The surface this binder covers on GldH, a gliding motility lipoprotein from Bacteroidota, consists of an exposed β-strand and a neighbouring patch of largely hydrophobic strand and loop residues. The binder is a 75-residue miniprotein. All structures and binding effects described here are computed, so they are plausible estimates rather than measurements.

Target sequence: MHHKLLPVLTACILFLSSCGYHAVYDRNVSIQHSLWYKDEAAHFEIDIEDTLATYDFFINLRNSTDYRFNNLYLFMTTKFPNGNLTCDTIECVLADNEGKWLGKGWGHLKENEILLNQSMVFPLRGKYEFWIQQAMRADTLKGIANVGLRIVKVTE

Starting binder: MKKRRYLFFFGEKVDVETGPDAVTFRFYRETPNVRMRSEIRLDKDDELFQAALDELGVLDPDEAAEALRRFAAEQ

Structure prediction before any mutation:
């Protein structure tokens, strides 16, 4: 049995290098007084250089335990670097069939990371813009404290 | 082989509406926690048109072939 220190050092290096899952974009917008008006869009923008990499795309949501619904409908408008627009209607599930919140937290606010898609490729290099607004039936939605966008570059 | 999934195509199911000068692509996605509908309208000269057609071909080969035939016949 020869030198055990080298395998331990190699294992430590491998542990450090296996942490390749990292956010290239992580921004959150606070909804003032948790009163989200239907005409208020949260705005996000990111420059994409690498059109060959894959990314995981998340919406961050923080809901109050006073939020009255199990789900949240969102409109997301995306402007591509060439000026094209997409319109996305997104239904996010915030509570299970038994009404238990899916978000994390011990207190009044539950934190949700909603995976929209994984292993995505951005088709164009340049600036992308996103607008996210509530798409519930009410003109004013109560109980959403934050909405955010998180984009993670997937290495390997 | 790595699947290509473009940002504006959050779907696993496709609906295609062919107009006189453009194609409207509608993508639908459903998982236990998310239901999504995505829509984009593209003409054949748009940089994104080939990407949309390629994604359609993965999800619904028959619709992709039909869309290609329609625009090819307009030449």
């Amino acid at each position: 049995m020869h030198h055990k220190l080298l395998p331990v050092l190699t294992a430590c290096i491998l542990f450090l290098s296996s942490c390749g899952y990292h956010a290239v974009y992580d921004r959150n917008v606070s909804i003032q007084h948790s009163l989200w008006y239907k005409d208020e869009a949260a705005h996000f923008e990111i420059d994409i250089e690498d059109t060959l990499a894959t990314y995981d795309f998340f919406i961050n949501l923080r809901n109050s335990t006073d939020y009255r619904f199990n789900n949240l409908y969102l409109f997301m408008t995306t402007k591509f670097p060439n000026g094209n627009l997409t319109c996305d209607t997104i239904e996010c599930v915030l509570a299970d069939n038994e009404g238990k919140w899916l978000g994390k937290g011990w207190g009044h606010l539950k934190e949700n990371e909603i995976l929209l898609n994984q292993s995505m490729v951005f088709p164009l290099r340049g600036k992308y813009e996103f607008w996210i607004q509530q798409a519930m039936r009410a003109d004013t939605l109560k109980g959403i404290a934050n909405v955010g966008l998180r984009i993670v570059k997937v290495t390997e | 082989m790595k699947k290509r999934r473009y940002l504006f195509f959050f779907g696993e199911k496709v609906d295609v509406e062919t107009g006189p000068d453009a194609v409207t692509f509608r993508f639908y996605r459903e998982t236990p926690n998310v239901r999504m509908r995505s829509e984009i309208r593209l003409d054949k000269d748009d940089e994104l048109f080939q990407a949309a057609l390629d994604e359609l071909g993965v999800l619904d080969p028959d619709e992709a072939a039909e869309a290609l035939r329609r625009f090819a016949a307009e030449q």

At the start, the binder's third strand and the loop before it pair through backbone hydrogen bonds with target Cys87, Thr89, Glu91 and Val93. Its N-terminal loop lies across target Met120 to Pro123, and its first helix reaches target Pro123 and Leu124. Each round modifies the best design so far.

Round 1 tries p.Arg5Ile/p.Asp46His, and the binder is predicted to end up binding far worse. Binder Arg5 originally shares a backbone hydrogen bond with target Val121, while binder Asp46 hydrogen-bonds to target Asn82 and Asn84. The variant cannot be placed reliably on the target, so its contacts are unknown and this round alone cannot divide the blame.

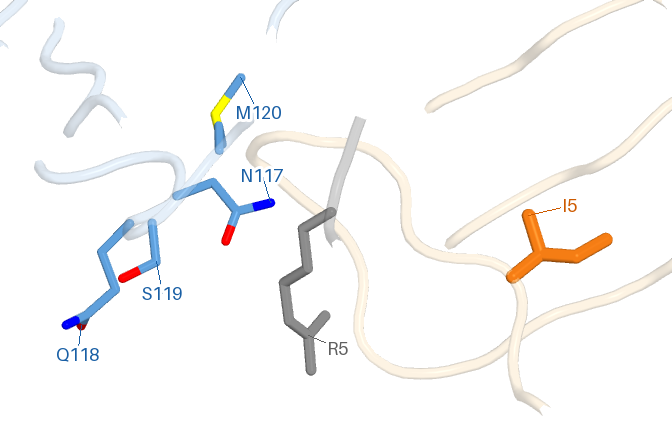
The p.Arg5Ile variant is laid onto the earlier pose near target Asn117 to Met120, with the old side chain gray, the new one orange and target residues blue. The close-ups each come from a single predicted structure, whose polar contacts are dashed; a bond that most other predictions lack is treated as absent in the text.

When p.Phe10Asn/p.Glu12Met is applied in round 2, binding is expected to weaken. Binder Phe10 rests against target Asn117 and Met120, whereas asparagine hydrogen-bonds to the backbone of target Gln118. The new methionine only grazes target Asn117, and binder Phe8 leaves target Phe80 and Pro123. A polar bond probably repays little of the lost aromatic packing.

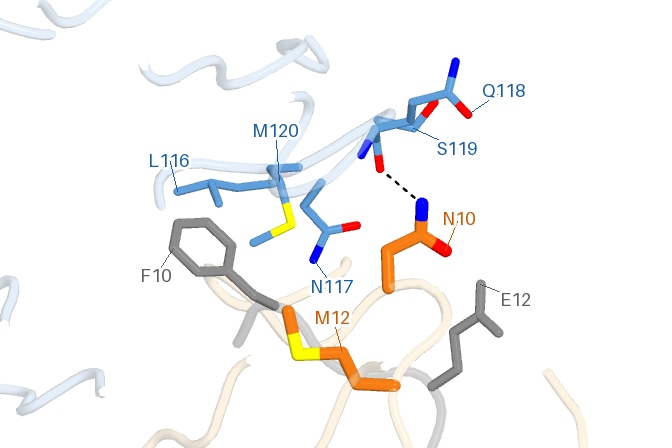
The p.Phe10Asn/p.Glu12Met sites appear with target Leu116 to Met120, the old binder laid onto the new pose.

In round 3, p.Asp46His alone yields a binder predicted to grip less firmly than the best design so far. Histidine keeps none of aspartate's hydrogen bonds to target Asn82 and Asn84, and binder Phe8 and Glu47 lose target Pro123 and Leu124, respectively. A compact carboxylate seems the better partner for those asparagine amides.

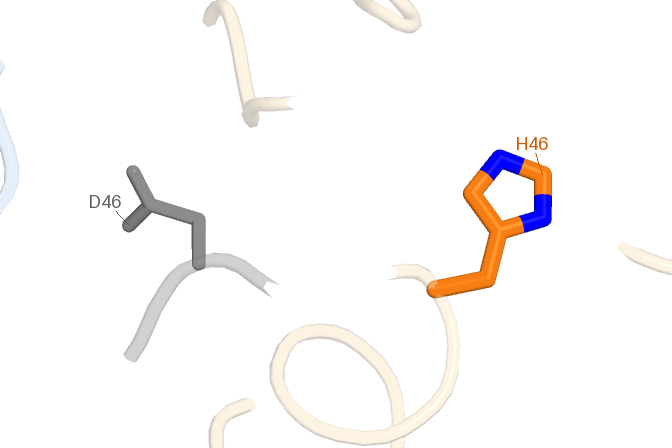
The p.Asp46His site is shown, with no target residue close enough to draw.

As for p.Met36Thr in round 4, the modelled binder binds about as well as before, and methionine stays. On the binder's third strand, Met36 lies against target Asp88, Ile90 and Leu116, while threonine only brushes target Thr89, Ile90 and Leu116. Threonine's preference for strands may offset its shorter reach.

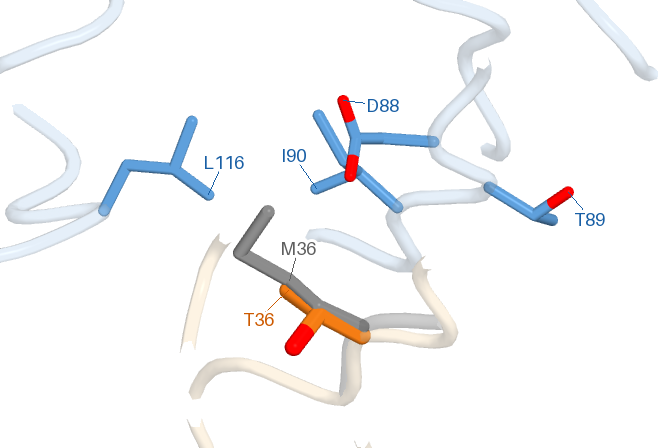
The p.Met36Thr site appears with target Asp88, Thr89, Ile90 and Leu116.

With p.Tyr6Trp/p.Leu7Ile in round 5, predicted binding stays about the same, and the pair is not kept. Tryptophan retains tyrosine's packing with target Pro123 but not Val121. Isoleucine keeps leucine's backbone bond to target Val121 and its contact with Met120 and Phe122, exchanging target Phe57 and Tyr128 for Phe80. The patch apparently tolerates some hydrophobic reshuffling.

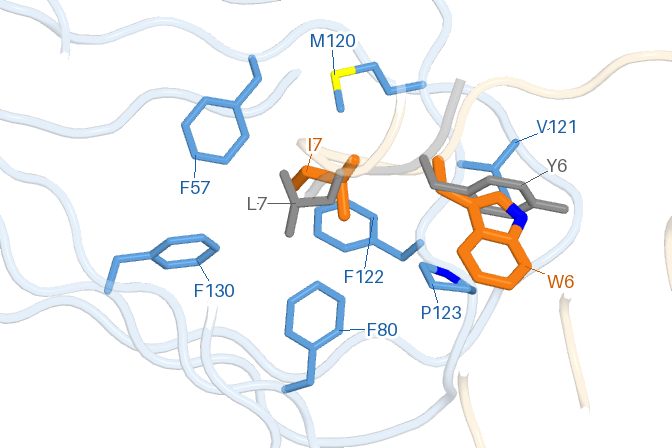
The p.Tyr6Trp/p.Leu7Ile sites appear with target Phe57, Phe80 and Met120 to Pro123.

Round 6, p.Leu7Ala/p.Glu47Lys, yields a looser predicted grip. Alanine preserves the backbone bond to target Val121 but cannot reach target Phe57, Met120, Phe122 or Tyr128, and binder Phe8 loses target Pro123. Lysine meets target Leu124 as glutamate does. Lost hydrophobic packing is the likelier cause, though the charge reversal is not tested separately.

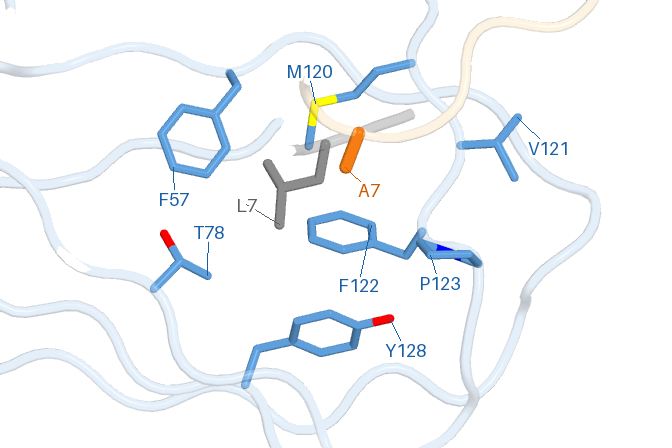
The p.Leu7Ala site appears with target Phe57, Met120, Phe122 and Tyr128.

After p.Asn33Leu/p.Ala51Leu in round 7, the binder is predicted to bind better. Binder residue 33 keeps its backbone bond to target Val93. In the binder's first helix, Ala51 has no lasting contact, but leucine reaches target Pro123. Covering more of that nonpolar ring plausibly helps, although either substitution could be responsible. Both are carried forward.

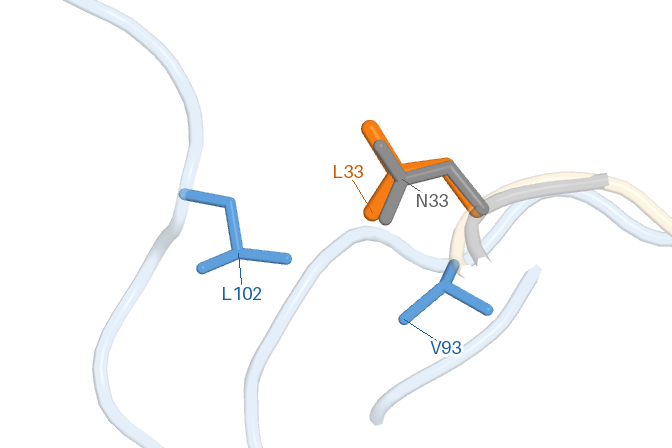
The p.Asn33Leu site appears with target Val93 and Leu102.

When p.Gln50Arg/p.Leu59Glu is added in round 8, binding is expected to strengthen. Neither binder position, one helical and one in a loop, steadily touches the target before or after. Elsewhere, binder Leu42 gains target Asn84, and target Met120 packs with binder Phe10 while losing Leu7. Any benefit seems indirect, perhaps from charges suiting the binder's surface. Both substitutions are kept.

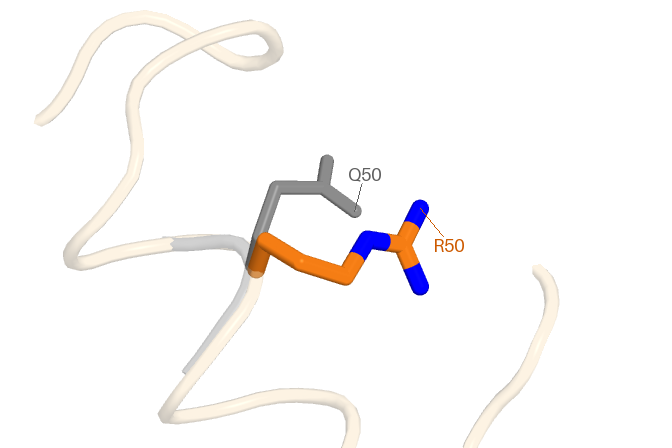
The p.Gln50Arg site is shown, with no target residue within drawing range.

In round 9, p.Glu39Leu/p.Ile40Gln yields a binder modelled to hold far less firmly. These third-strand positions keep their backbone bond to target Cys87 and packing with target Thr86, respectively, while binder Leu42 loses target Asn84. The contacts hardly explain so large a drop, but reversing the strand's alternation of polar and hydrophobic residues may unsettle it.

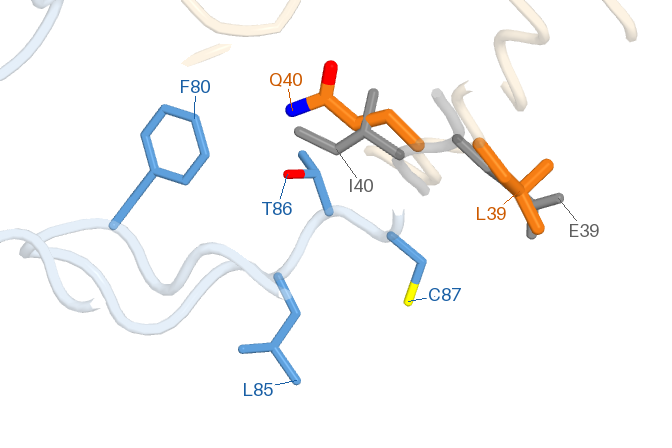
The p.Glu39Leu/p.Ile40Gln sites appear with target Phe80 and Leu85 to Cys87.

As for p.Glu39Leu alone in round 10, predicted binding ends up worse. The backbone bond to target Cys87 survives, but the binder's N-terminal loop rearranges: its Arg5 and Tyr6 release target Val121, and its Phe9 engages target Asn117, Met120 and Phe122. Why this happens is unclear. The milder loss suggests that p.Ile40Gln adds harm in the previous pair.

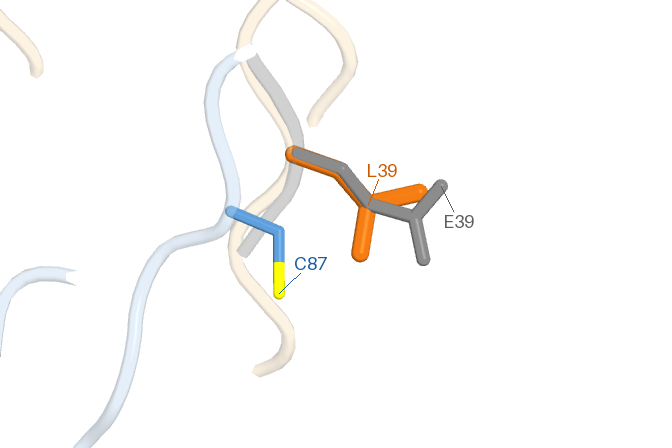
The p.Glu39Leu site appears beside target Cys87.

When round 11 applies p.Tyr6Gln/p.Leu42Phe, computed binding weakens greatly. Phenylalanine meets target Asn84 as leucine does. Glutamine gives up tyrosine's packing against target Val121 and Pro123 and takes over the backbone bond to Val121 from binder Arg5, while binder Phe8 replaces Leu7 at target Phe57. The loop seems to slip by a residue, perhaps for want of the tyrosine ring, though neither substitution is isolated.

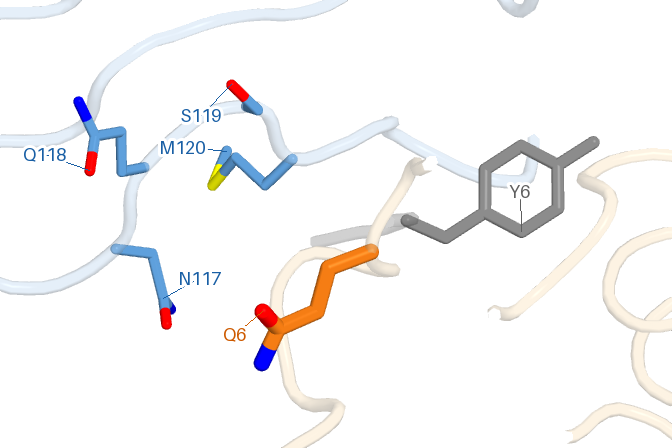
The p.Tyr6Gln site appears with target Asn117 to Met120, the old binder laid onto the new pose.

Round 12, p.Leu7Ile/p.Arg37Tyr, gives a binder expected to grip less firmly. Isoleucine keeps only target Phe80, losing Phe57, Phe122, Tyr128 and the backbone bond to Val121. Tyrosine preserves arginine's backbone bond to target Thr89. Since isoleucine is tolerated in round 5, the cost may come from removing arginine or from isoleucine's different context here.

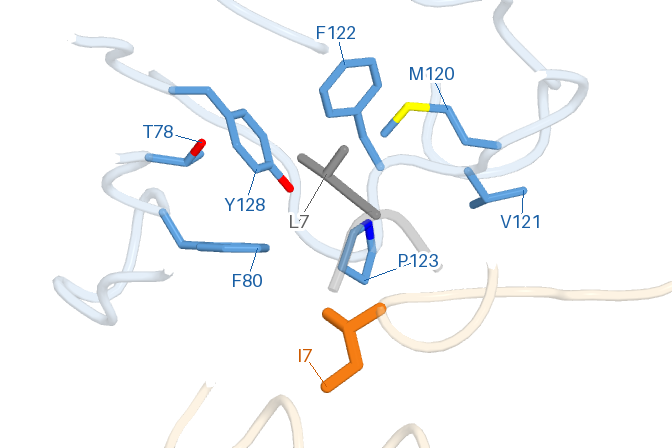
The p.Leu7Ile site appears with target Phe80, Val121, Phe122 and Tyr128.

With p.Gly19Glu in round 13, the binder ends up with better predicted binding. Neither residue at this first-strand position steadily contacts the target. Binder Arg29 gains a hydrogen bond to target Asn117, while binder Leu42 loses target Asn84. Replacing flexible glycine may steady the strand. The substitution is carried forward.

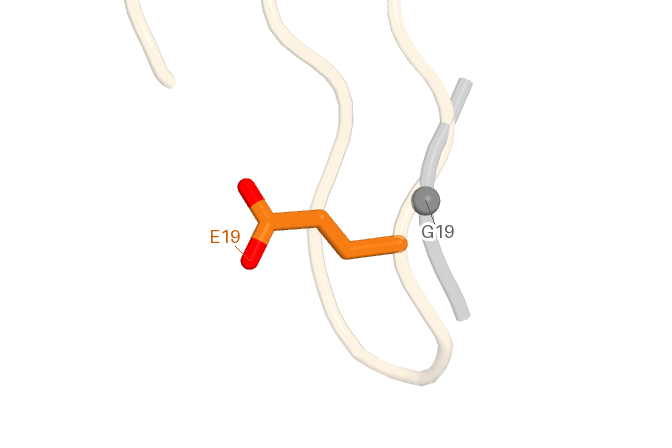
The p.Gly19Glu site is shown, with no target residue near enough to include.

When p.Arg37Glu is applied in round 14, the hold on the target is expected to weaken. The backbone bond to target Thr89 persists, but binder Arg29 loses its bond to target Asn117. Together with round 12, this suggests that arginine's charge matters, possibly because target Asp88 and Glu91 make the partner strand acidic.

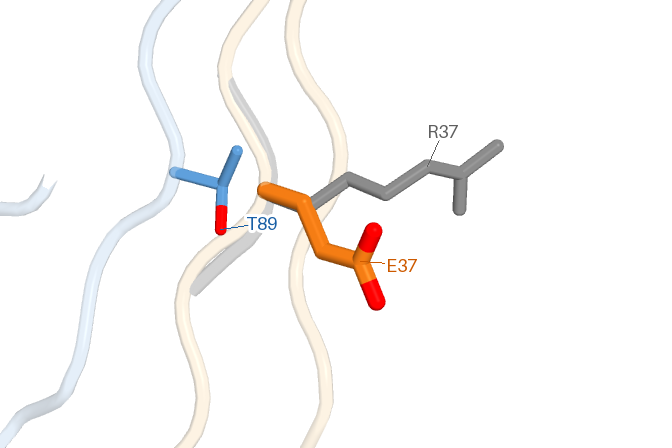
The p.Arg37Glu site appears beside target Thr89.

In round 15, p.Ala73Glu yields a weaker predicted grip than the best design so far. This position in the binder's second helix has no lasting target contact either way. Binder Met36 loses target Leu116 and binder Leu42 regains target Asn84, shifts that do not clearly explain the result.

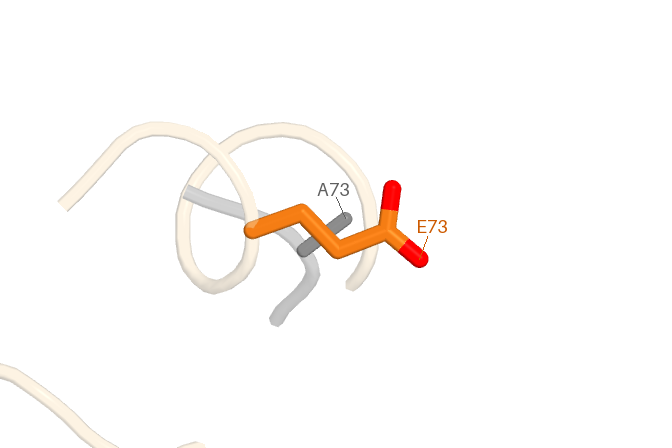
The p.Ala73Glu site is shown, with no target residue close enough to draw.

As for p.Arg5His/p.Phe8Val in round 16, the binder is predicted to bind far worse. Histidine merely skims target Val121, without arginine's backbone bond. Valine loses phenylalanine's packing against target Phe80 and Pro123, and binder Leu7 loses target Tyr128. Together the substitutions appear to loosen the loop from the hydrophobic patch.

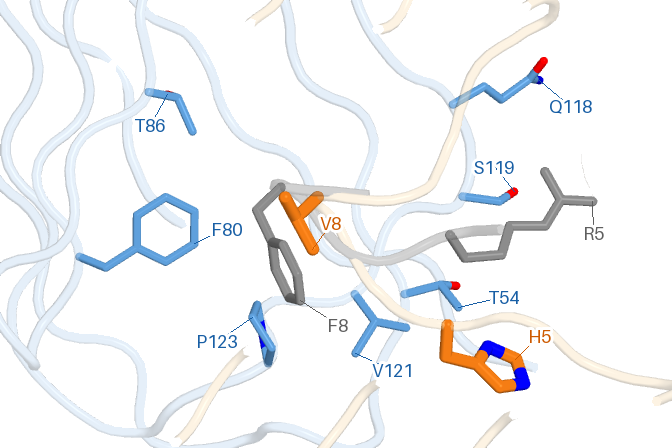
The p.Arg5His/p.Phe8Val sites appear with target Phe80, Gln118, Val121 and Pro123.

The best design overall comes from round 13. It carries p.Gly19Glu/p.Asn33Leu/p.Gln50Arg/p.Ala51Leu/p.Leu59Glu, has a confidently modelled interface and is predicted to bind far better than the start.

Final binder: MKKRRYLFFFGEKVDVETEPDAVTFRFYRETPLVRMRSEIRLDKDDELFRLALDELGVEDPDEAAEALRRFAAEQ

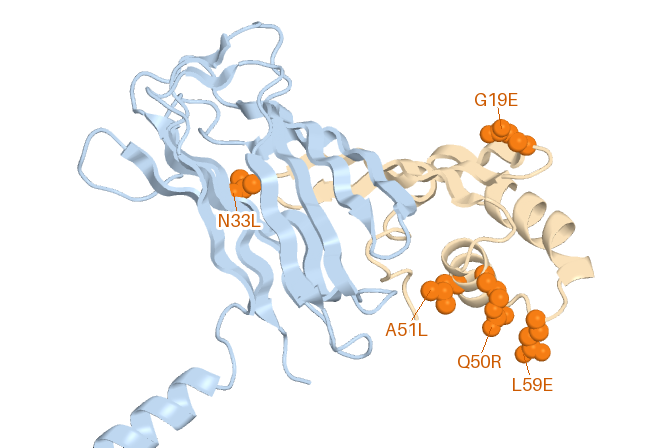
The whole final complex shows the target in pale blue and the binder in pale orange, with side chains that differ from the start as orange spheres.

The predictions favor a binder that pairs a strand with target Cys87 to Val93 and covers the hydrophobic patch around target Phe80 and Met120 to Pro123. In the binder's N-terminal loop, they favor backbone bonds from positions 5 and 7, aromatic rings at 6, 8 and 10, and a leucine-sized side chain at 7. Binder Leu48 and Leu51 extend that cover, Leu33 lies against target Val93, and Asp46 suits target Asn82 and Asn84. Along the binder's pairing strand, Arg35 forms a salt bridge with target Glu91, position 36 accepts methionine or threonine, and Arg37, Glu39 and Ile40 are best retained.

The predictions disfavor variants that make the loop's hydrophobic residues small or polar, or that put histidine at binder position 46. They also caution against treating a side chain as dispensable because only its backbone meets the target. Away from the interface, charge depends on position: the favored binder has Glu19, Arg50 and Glu59, but keeps alanine at 73.